# Design review: an antibody Fv against a bacterial DUF1697 protein

Target, a bacterial DUF1697 domain-containing protein: MESQIALLRGINVGGKNNLSMNELVGYFHEKGCHNVQTYIQSGNVVFEHDKTWGASEAAEIAQAIAASKGFSPHILILSAYDWLRVIDDNPFPTDDGKALHCFFLDSTPEQPNLARLDKLKTAAESYRLAGQVFYLFAPDGIGRSKLAAAVESALGIPVTARNFNTVQKLATMLHEA

Starting Fv, heavy (HC) and light (LC) variable domains: VH: QVQLQQSGADLVRPGASVKLSCTASGFPLISYHLHWVKQRPEQGLEWIGRILEPLRYIKYAPKFQDKATLTADTSSNTAYLQLSSLTSEDTAVYYCGRSLNNSSWGQGTTLTVSS VL: DIVMTQSQKLMSTSVGDRVSITCKASQIIYDDLAWYQQKPGQSPKPLIYLADPRYTGVPDRFTGSGSGTDFTLTINNVQSDDLADYFCLQLYPSTKTFGAGTKLELK

In silico complex, binder last:
């Protein structure tokens, strides 16, 4: 039984799309998941299941939430080994984990507009697109970053962003199958 | 604050095995890659491998796959490098480091293999 | 494995000089290159990450440049404290490899 990670996007934001972590655990239990744990209100879930989950299983969870809560969050599933690879492949300093963000991509972009991203980045910012992860090093924060704001449109696919402190925390929650 | 404290110098006979330790303070070992590096005089630095303890996510350089074994004990916040079938070519200083793109390295352990 | 070549094994210089240490990768590694300084009996100390930015506390007389396969560490206004071994390290997602090093010494 392999540990897997689910990342939700668009829950518990500005008093909208409210979903308690207890409710979230319940949806995963109803789909046969075990050892379901959450981390912080943004919707980070570590779980075990006999079957490797992907987009179809994520859609089933989103549909169950929609049916009972009236909204459908975006949900991305990653395997435990893919998660550890995200950490292993990081080329940027990790001394300040809030300066480093991982944008998790739903798929590999076919024609990413990196030229646009290069024009938008500041001298202090750096990025690396590695398969299905876009790493962004933004020592001045991402709140006013034109680069960070353009990632999804430039890549042409949905992304879910987490700071590296969250990425590292979730790794400590992984269990051996 | 962030520190990696390595075990002391060791003298061992050829053919034996040795287990070198690296204890982390100021951060949880479980959350970070811990790398091991070998340095012989005049030979420069060689990457041995790295360990990320969850799921025993370990990678070795090809040269060291049959020589080195990386383990970690999260309860003592300590990583280990075991070297087997020691020869004079294993005589070196061994360093541990937290993620090679970071500043945190241990002080090194001198291993001498001699009859 | 990606081979990192530092063709200059020994460089002689004088205090106040400008020195350039080169490192060449056997394949494209983009900006995934670090520079380290090592003095006798000490662990390596990082100087430069991602080919260009300096680690905290590194004097601005150390500058990194290059991308792809050809990289340079430049030391302006060399000080006696800068006399050491210098290593490049590639960090591209496969195995990690070091250059053989360049020793900087006084003329």

The site centres on a target helix bearing Tyr81, Leu84, Ile87 and Asp88, and the following loop, Pro91 to Asp95. The HC covers this helix and reaches a second at Gln168 and Thr172, while the LC meets the loop and Arg128 on a strand.

All structures and outcomes here come from computation, not experiment. Numbering runs sequentially along each chain, without an antibody numbering scheme. Each design is built on and compared with the reference, the best design so far.

## 1. HC L55G + LC D32K

The modelled interface deteriorates, and no reliable pose emerges. In the reference, HC Leu55 in CDR-H2 rests against target Ala80, Tyr81, Leu84 and Glu176, and LC Asp32 in CDR-L1 forms a salt bridge with target Arg128. Glycine removes a hydrophobic side chain and lysine brings like charges together, so either could be responsible.

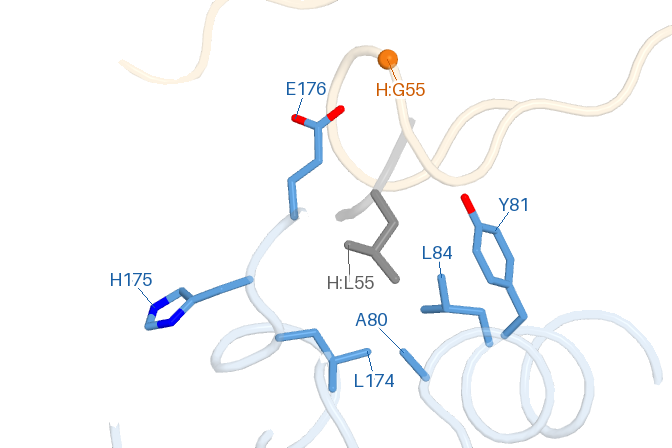
HC L55G overlaid on the reference pose near target Tyr81, Leu84 and Glu176, with the old side chain gray, the new residue orange and the target blue. Here and below, any dashes link polar atoms that lie close in one sampled model; the discussion ignores those that don't recur across predictions.

## 2. HC Y57R

This substitution is predicted to destabilize the complex. HC Tyr57 in CDR-H2 lies along target Tyr81, Leu84, Arg85 and Asp88. Arginine cannot be placed with confidence, but it probably lacks the broad, flat surface this helix face favors.

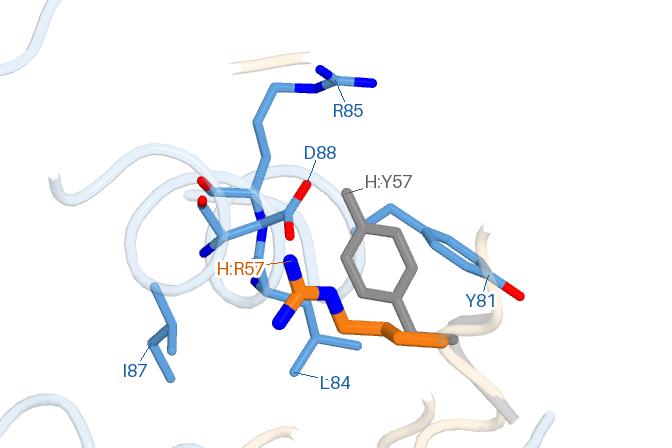
HC Y57R overlaid on the reference pose beside target Tyr81, Leu84, Arg85 and Asp88.

## 3. HC S31L + H33K

The modelled interface improves greatly, and this design becomes the reference. Both positions are in CDR-H1. HC Leu31 keeps the serine's backbone hydrogen bond to target Gln168 and adds packing against Gln168 and Thr172. HC His33 touched target Ile87 and Asp88, hydrogen bonding to the latter; lysine gives up Ile87 but engages Asp88 through packing, a salt bridge and a backbone hydrogen bond.

Elsewhere, HC Pro54 gains contact with target Ala171, and HC Asn101 loses its bond to the target Asn90 backbone. Extra burial and charge pairing are both plausible benefits, and this design cannot separate them.

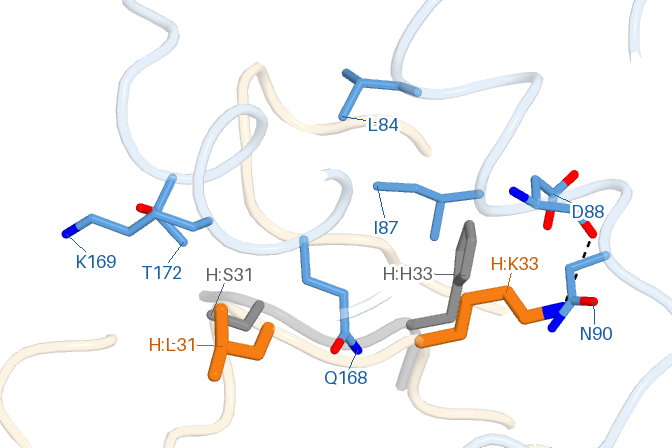
HC S31L + H33K with target Ile87, Asp88, Gln168 and Thr172.

## 4. HC Y57L

Affinity is expected to fall sharply, and the pose is uncertain. Leucine is hydrophobic but shorter than tyrosine and not planar, so it may fail to span the target helix from Tyr81 to Asp88.

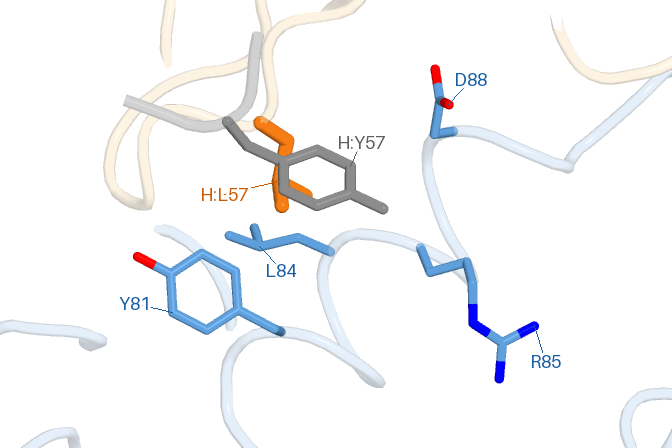
HC Y57L overlaid on the reference pose near target Tyr81, Leu84, Arg85 and Asp88.

## 5. LC P53K

This substitution is predicted to stabilize the complex and is carried forward. LC Pro53 in CDR-L2 has no consistent target contact, and lysine only grazes target Ala123 and Ser126. So little contact does not explain the gain, though releasing proline's backbone constraint might help.

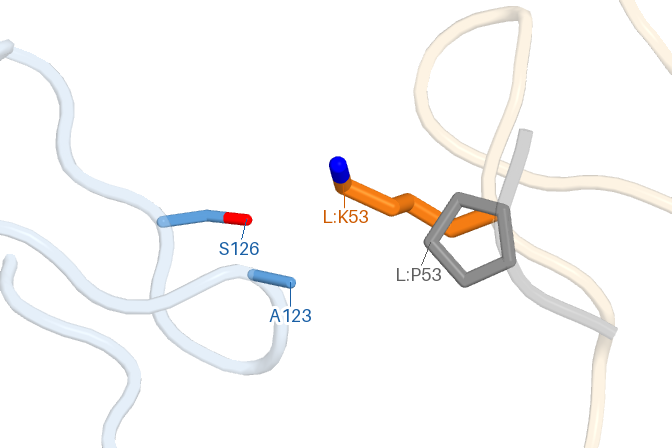
LC P53K beside target Ala123 and Ser126.

## 6. HC L52Y + Y57P

The modelled interface deteriorates severely, leaving no dependable pose. HC Leu52 in CDR-H2 normally sits against target Leu84 and Ile87, where tyrosine may be too bulky. Proline at HC 57 removes the aromatic ring and restricts the backbone. Since other replacements of Tyr57 lose on their own, the effect of L52Y remains unknown.

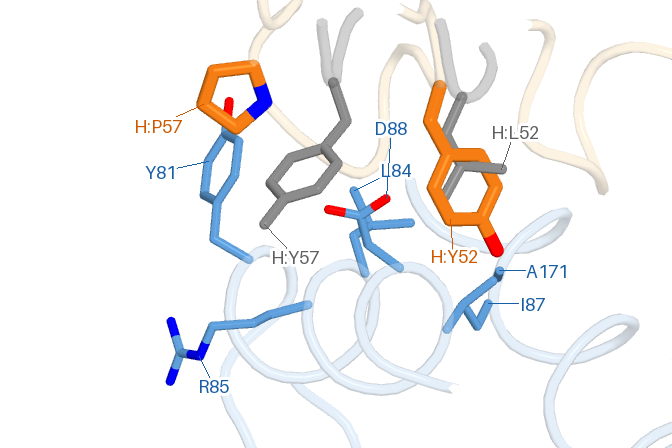
HC L52Y + Y57P overlaid on the reference pose near target Tyr81, Leu84, Ile87 and Asp88.

## 7. HC Y57L

With LC Lys53 now present, leucine is again predicted to destabilize the complex strongly. The pose remains unresolved, suggesting that the LC gain cannot offset losing tyrosine's contact with the target helix.

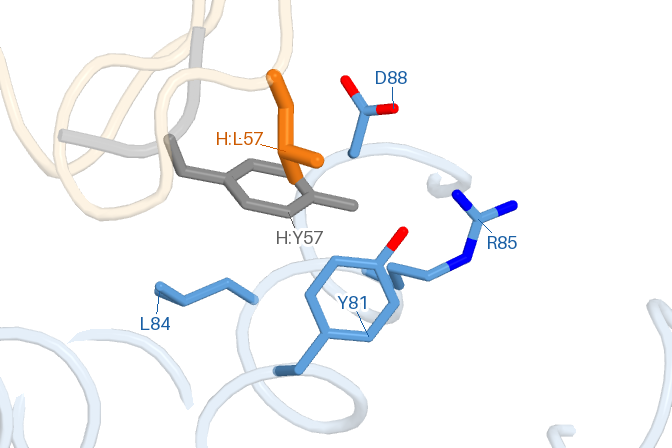
HC Y57L with target Tyr81, Leu84, Arg85 and Asp88.

## 8. LC L91Y

Tyrosine is expected to enhance affinity, making this the new reference. LC Leu91 in CDR-L3 makes no lasting contact with the target, whereas the longer tyrosine just reaches target Pro91. Aromatic rings pair well with proline, but this touch is light, and support for the neighboring antibody loops could also contribute.

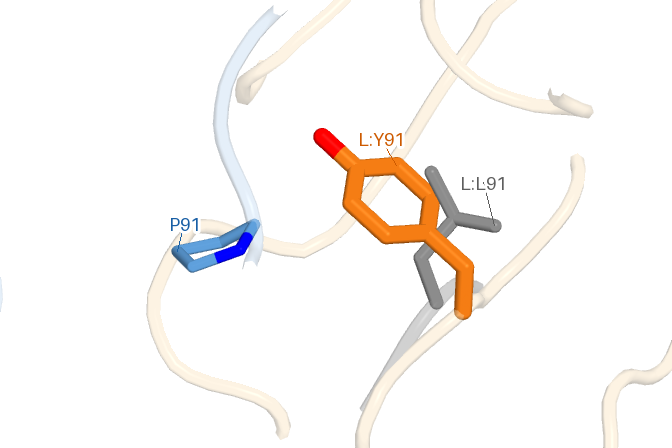
LC L91Y beside target Pro91.

## 9. HC P54A

A large deterioration of the modelled interface follows, with no trustworthy pose. HC Pro54 contacts target Ala171 in the reference. Alanine offers less surface and frees the backbone, which may loosen the stretch of CDR-H2 carrying Leu52, Leu55 and Tyr57.

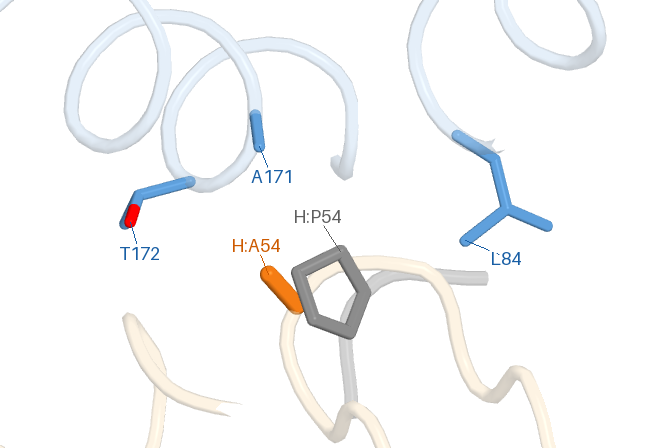
HC P54A near target Leu84, Ala171 and Thr172.

## 10. HC N101F

This substitution is expected to reduce affinity substantially. In the current reference, HC Asn101 in CDR-H3 hydrogen bonds to the backbone of target Pro91. Phenylalanine trades that bond for packing against target Phe92 and Pro93, while HC Asn102 gains a hydrogen bond to target Asp95. The new contacts apparently do not compensate, perhaps because the loop's backbone carbonyl needs a polar partner.

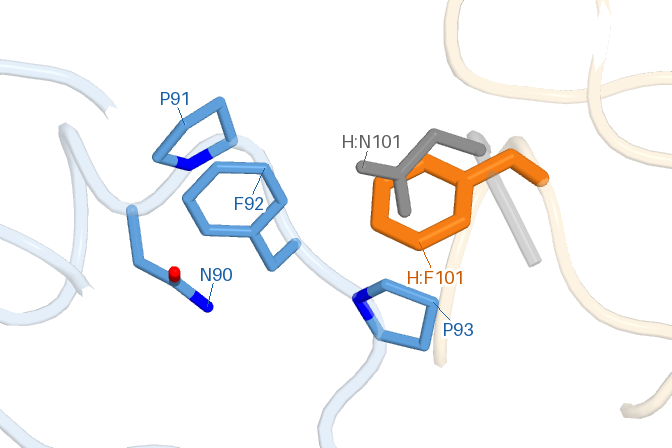
HC N101F against target Asn90, Pro91, Phe92 and Pro93.

## 11. HC Y57L

On the reference containing LC Tyr91, the modelled interface again deteriorates sharply and yields no reliable pose. The consistency across backgrounds suggests that hydrophobicity alone cannot replace HC Tyr57's fit against the target helix.

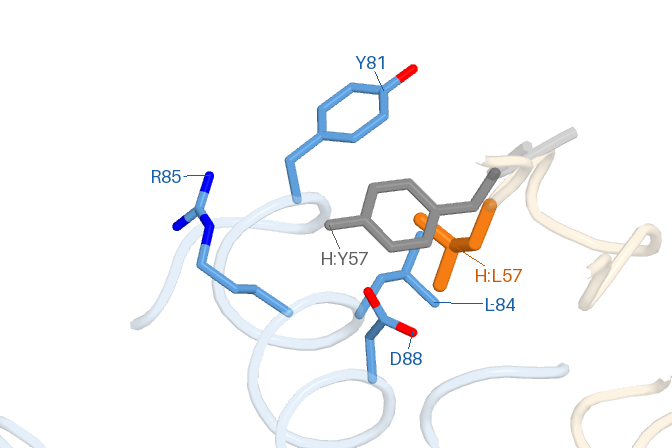
HC Y57L overlaid on the reference pose alongside target Tyr81, Leu84, Arg85 and Asp88.

## 12. HC N101F + LC K96V

The pair is predicted to destabilize the complex, though less than N101F alone. HC Phe101 again exchanges the bond to target Pro91 for contact with Phe92 and Pro93, and HC Asn102 again bonds to target Asp95. HC Leu52 also loses contact with target Leu84. Neither lysine nor valine at LC 96, in CDR-L3, steadily touches the target, so the contacts leave the milder loss unexplained.

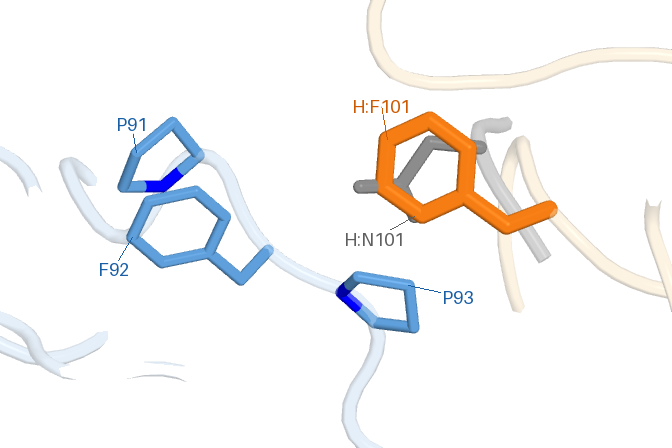
HC N101F near target Pro91, Phe92 and Pro93, with the reference binder overlaid on the new pose.

## 13. LC D32Q

Expected affinity drops steeply. Glutamine hydrogen bonds to target Arg128 and lies against both Arg128 and Pro91, while HC Pro54 picks up target Leu84. However, the salt bridge of LC Asp32 is gone. The negative charge seems to matter more than the added contact, which also fits design 1.

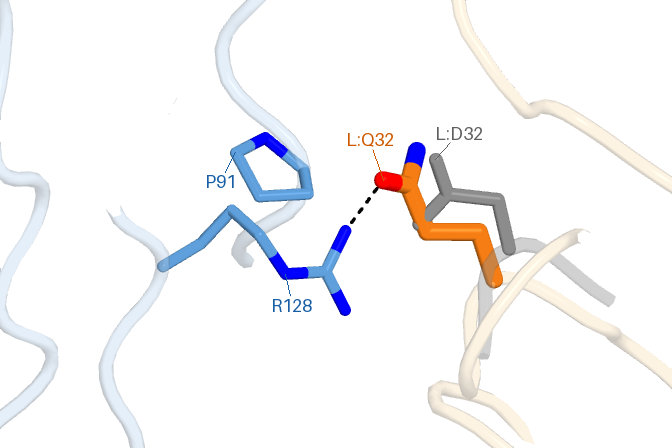
LC D32Q with target Pro91 and Arg128.

## 14. LC Y91K

Lysine is predicted to destabilize the complex markedly, and the pose becomes uncertain. LC Tyr91 only brushes target Pro91, so lost contact hardly accounts for this. With tyrosine ahead of both leucine and lysine, the position may favor a bulky, neutral ring.

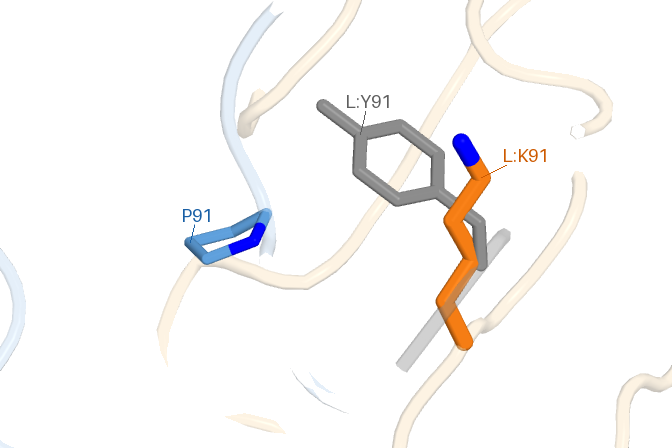
LC Y91K near target Pro91.

## 15. HC L31G

The modelled interface deteriorates considerably. HC Leu31's packing on target Gln168 and Thr172 and its backbone bond to Gln168 give way to glancing contacts with those residues, Ile87 and Ala171. HC Lys33 loses its salt bridge to target Asp88, and contact with target Leu174 passes from HC Leu55 to Pro54. Glycine may both remove packing and unsettle CDR-H1, although this does not establish leucine's share of the gain in design 3.

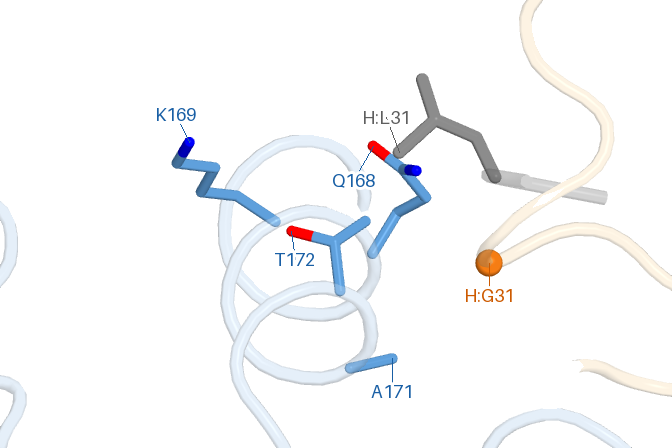
HC L31G near target Gln168, Lys169, Ala171 and Thr172.

## 16. HC Y57R

Arginine is expected to reduce affinity greatly on this reference, again without a credible pose. Although it could in principle pair with target Asp88, it sacrifices tyrosine's ring and may be repelled by target Arg85.

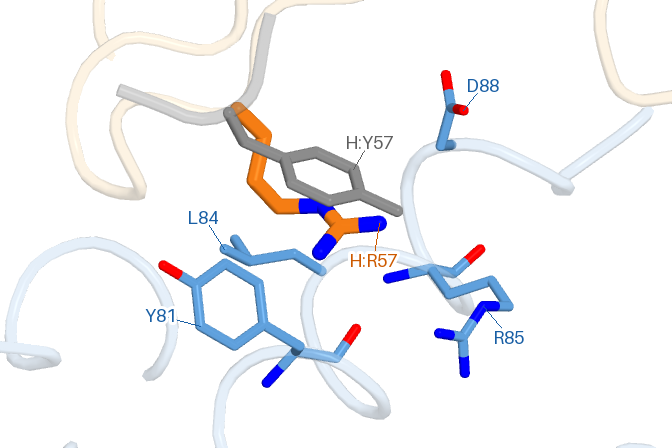
HC Y57R overlaid on the reference pose next to target Tyr81, Leu84, Arg85 and Asp88.

## The resulting Fv

Design 8 is the best overall, combining HC S31L + H33K with LC P53K + L91Y. Its modelled interface is confident and greatly improved over the start. Neither substituted LC residue holds a steady target contact in the final model, so their benefit may be indirect.

Final sequences: VH: QVQLQQSGADLVRPGASVKLSCTASGFPLILYKLHWVKQRPEQGLEWIGRILEPLRYIKYAPKFQDKATLTADTSSNTAYLQLSSLTSEDTAVYYCGRSLNNSSWGQGTTLTVSS VL: DIVMTQSQKLMSTSVGDRVSITCKASQIIYDDLAWYQQKPGQSPKPLIYLADKRYTGVPDRFTGSGSGTDFTLTINNVQSDDLADYFCLQYYPSTKTFGAGTKLELK

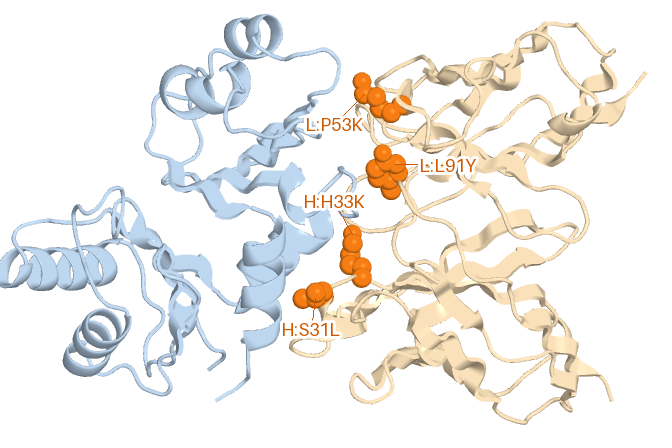
The final complex, with the target pale blue, the binder pale orange and the substituted side chains as orange spheres.

## What the predictions favor

On the target's Tyr81 to Asp88 helix, the predictions favor tyrosine at HC 57, supported by the hydrophobic HC Leu52 and Leu55, with Pro54 against target Ala171. Target Gln168 and Thr172 suit a side chain that packs, such as HC Leu31.

Charges are best met by opposite charges: HC Lys33 and Arg50 at target Asp88, HC Arg98 at target Asp95, and LC Asp32 at target Arg128. The target's Pro91 loop favors a hydrogen bond donor at HC 101, while LC Tyr49 and Leu50 cover target Pro93 and Phe92. At the margins, lysine is preferred at LC 53 and tyrosine at LC 91.

The models argue against leucine or arginine at HC 57, glycine at HC 31, alanine at HC 54 and lysine at LC 91. They also disfavor trading the polar anchors at HC 101 and LC 32 for extra packing.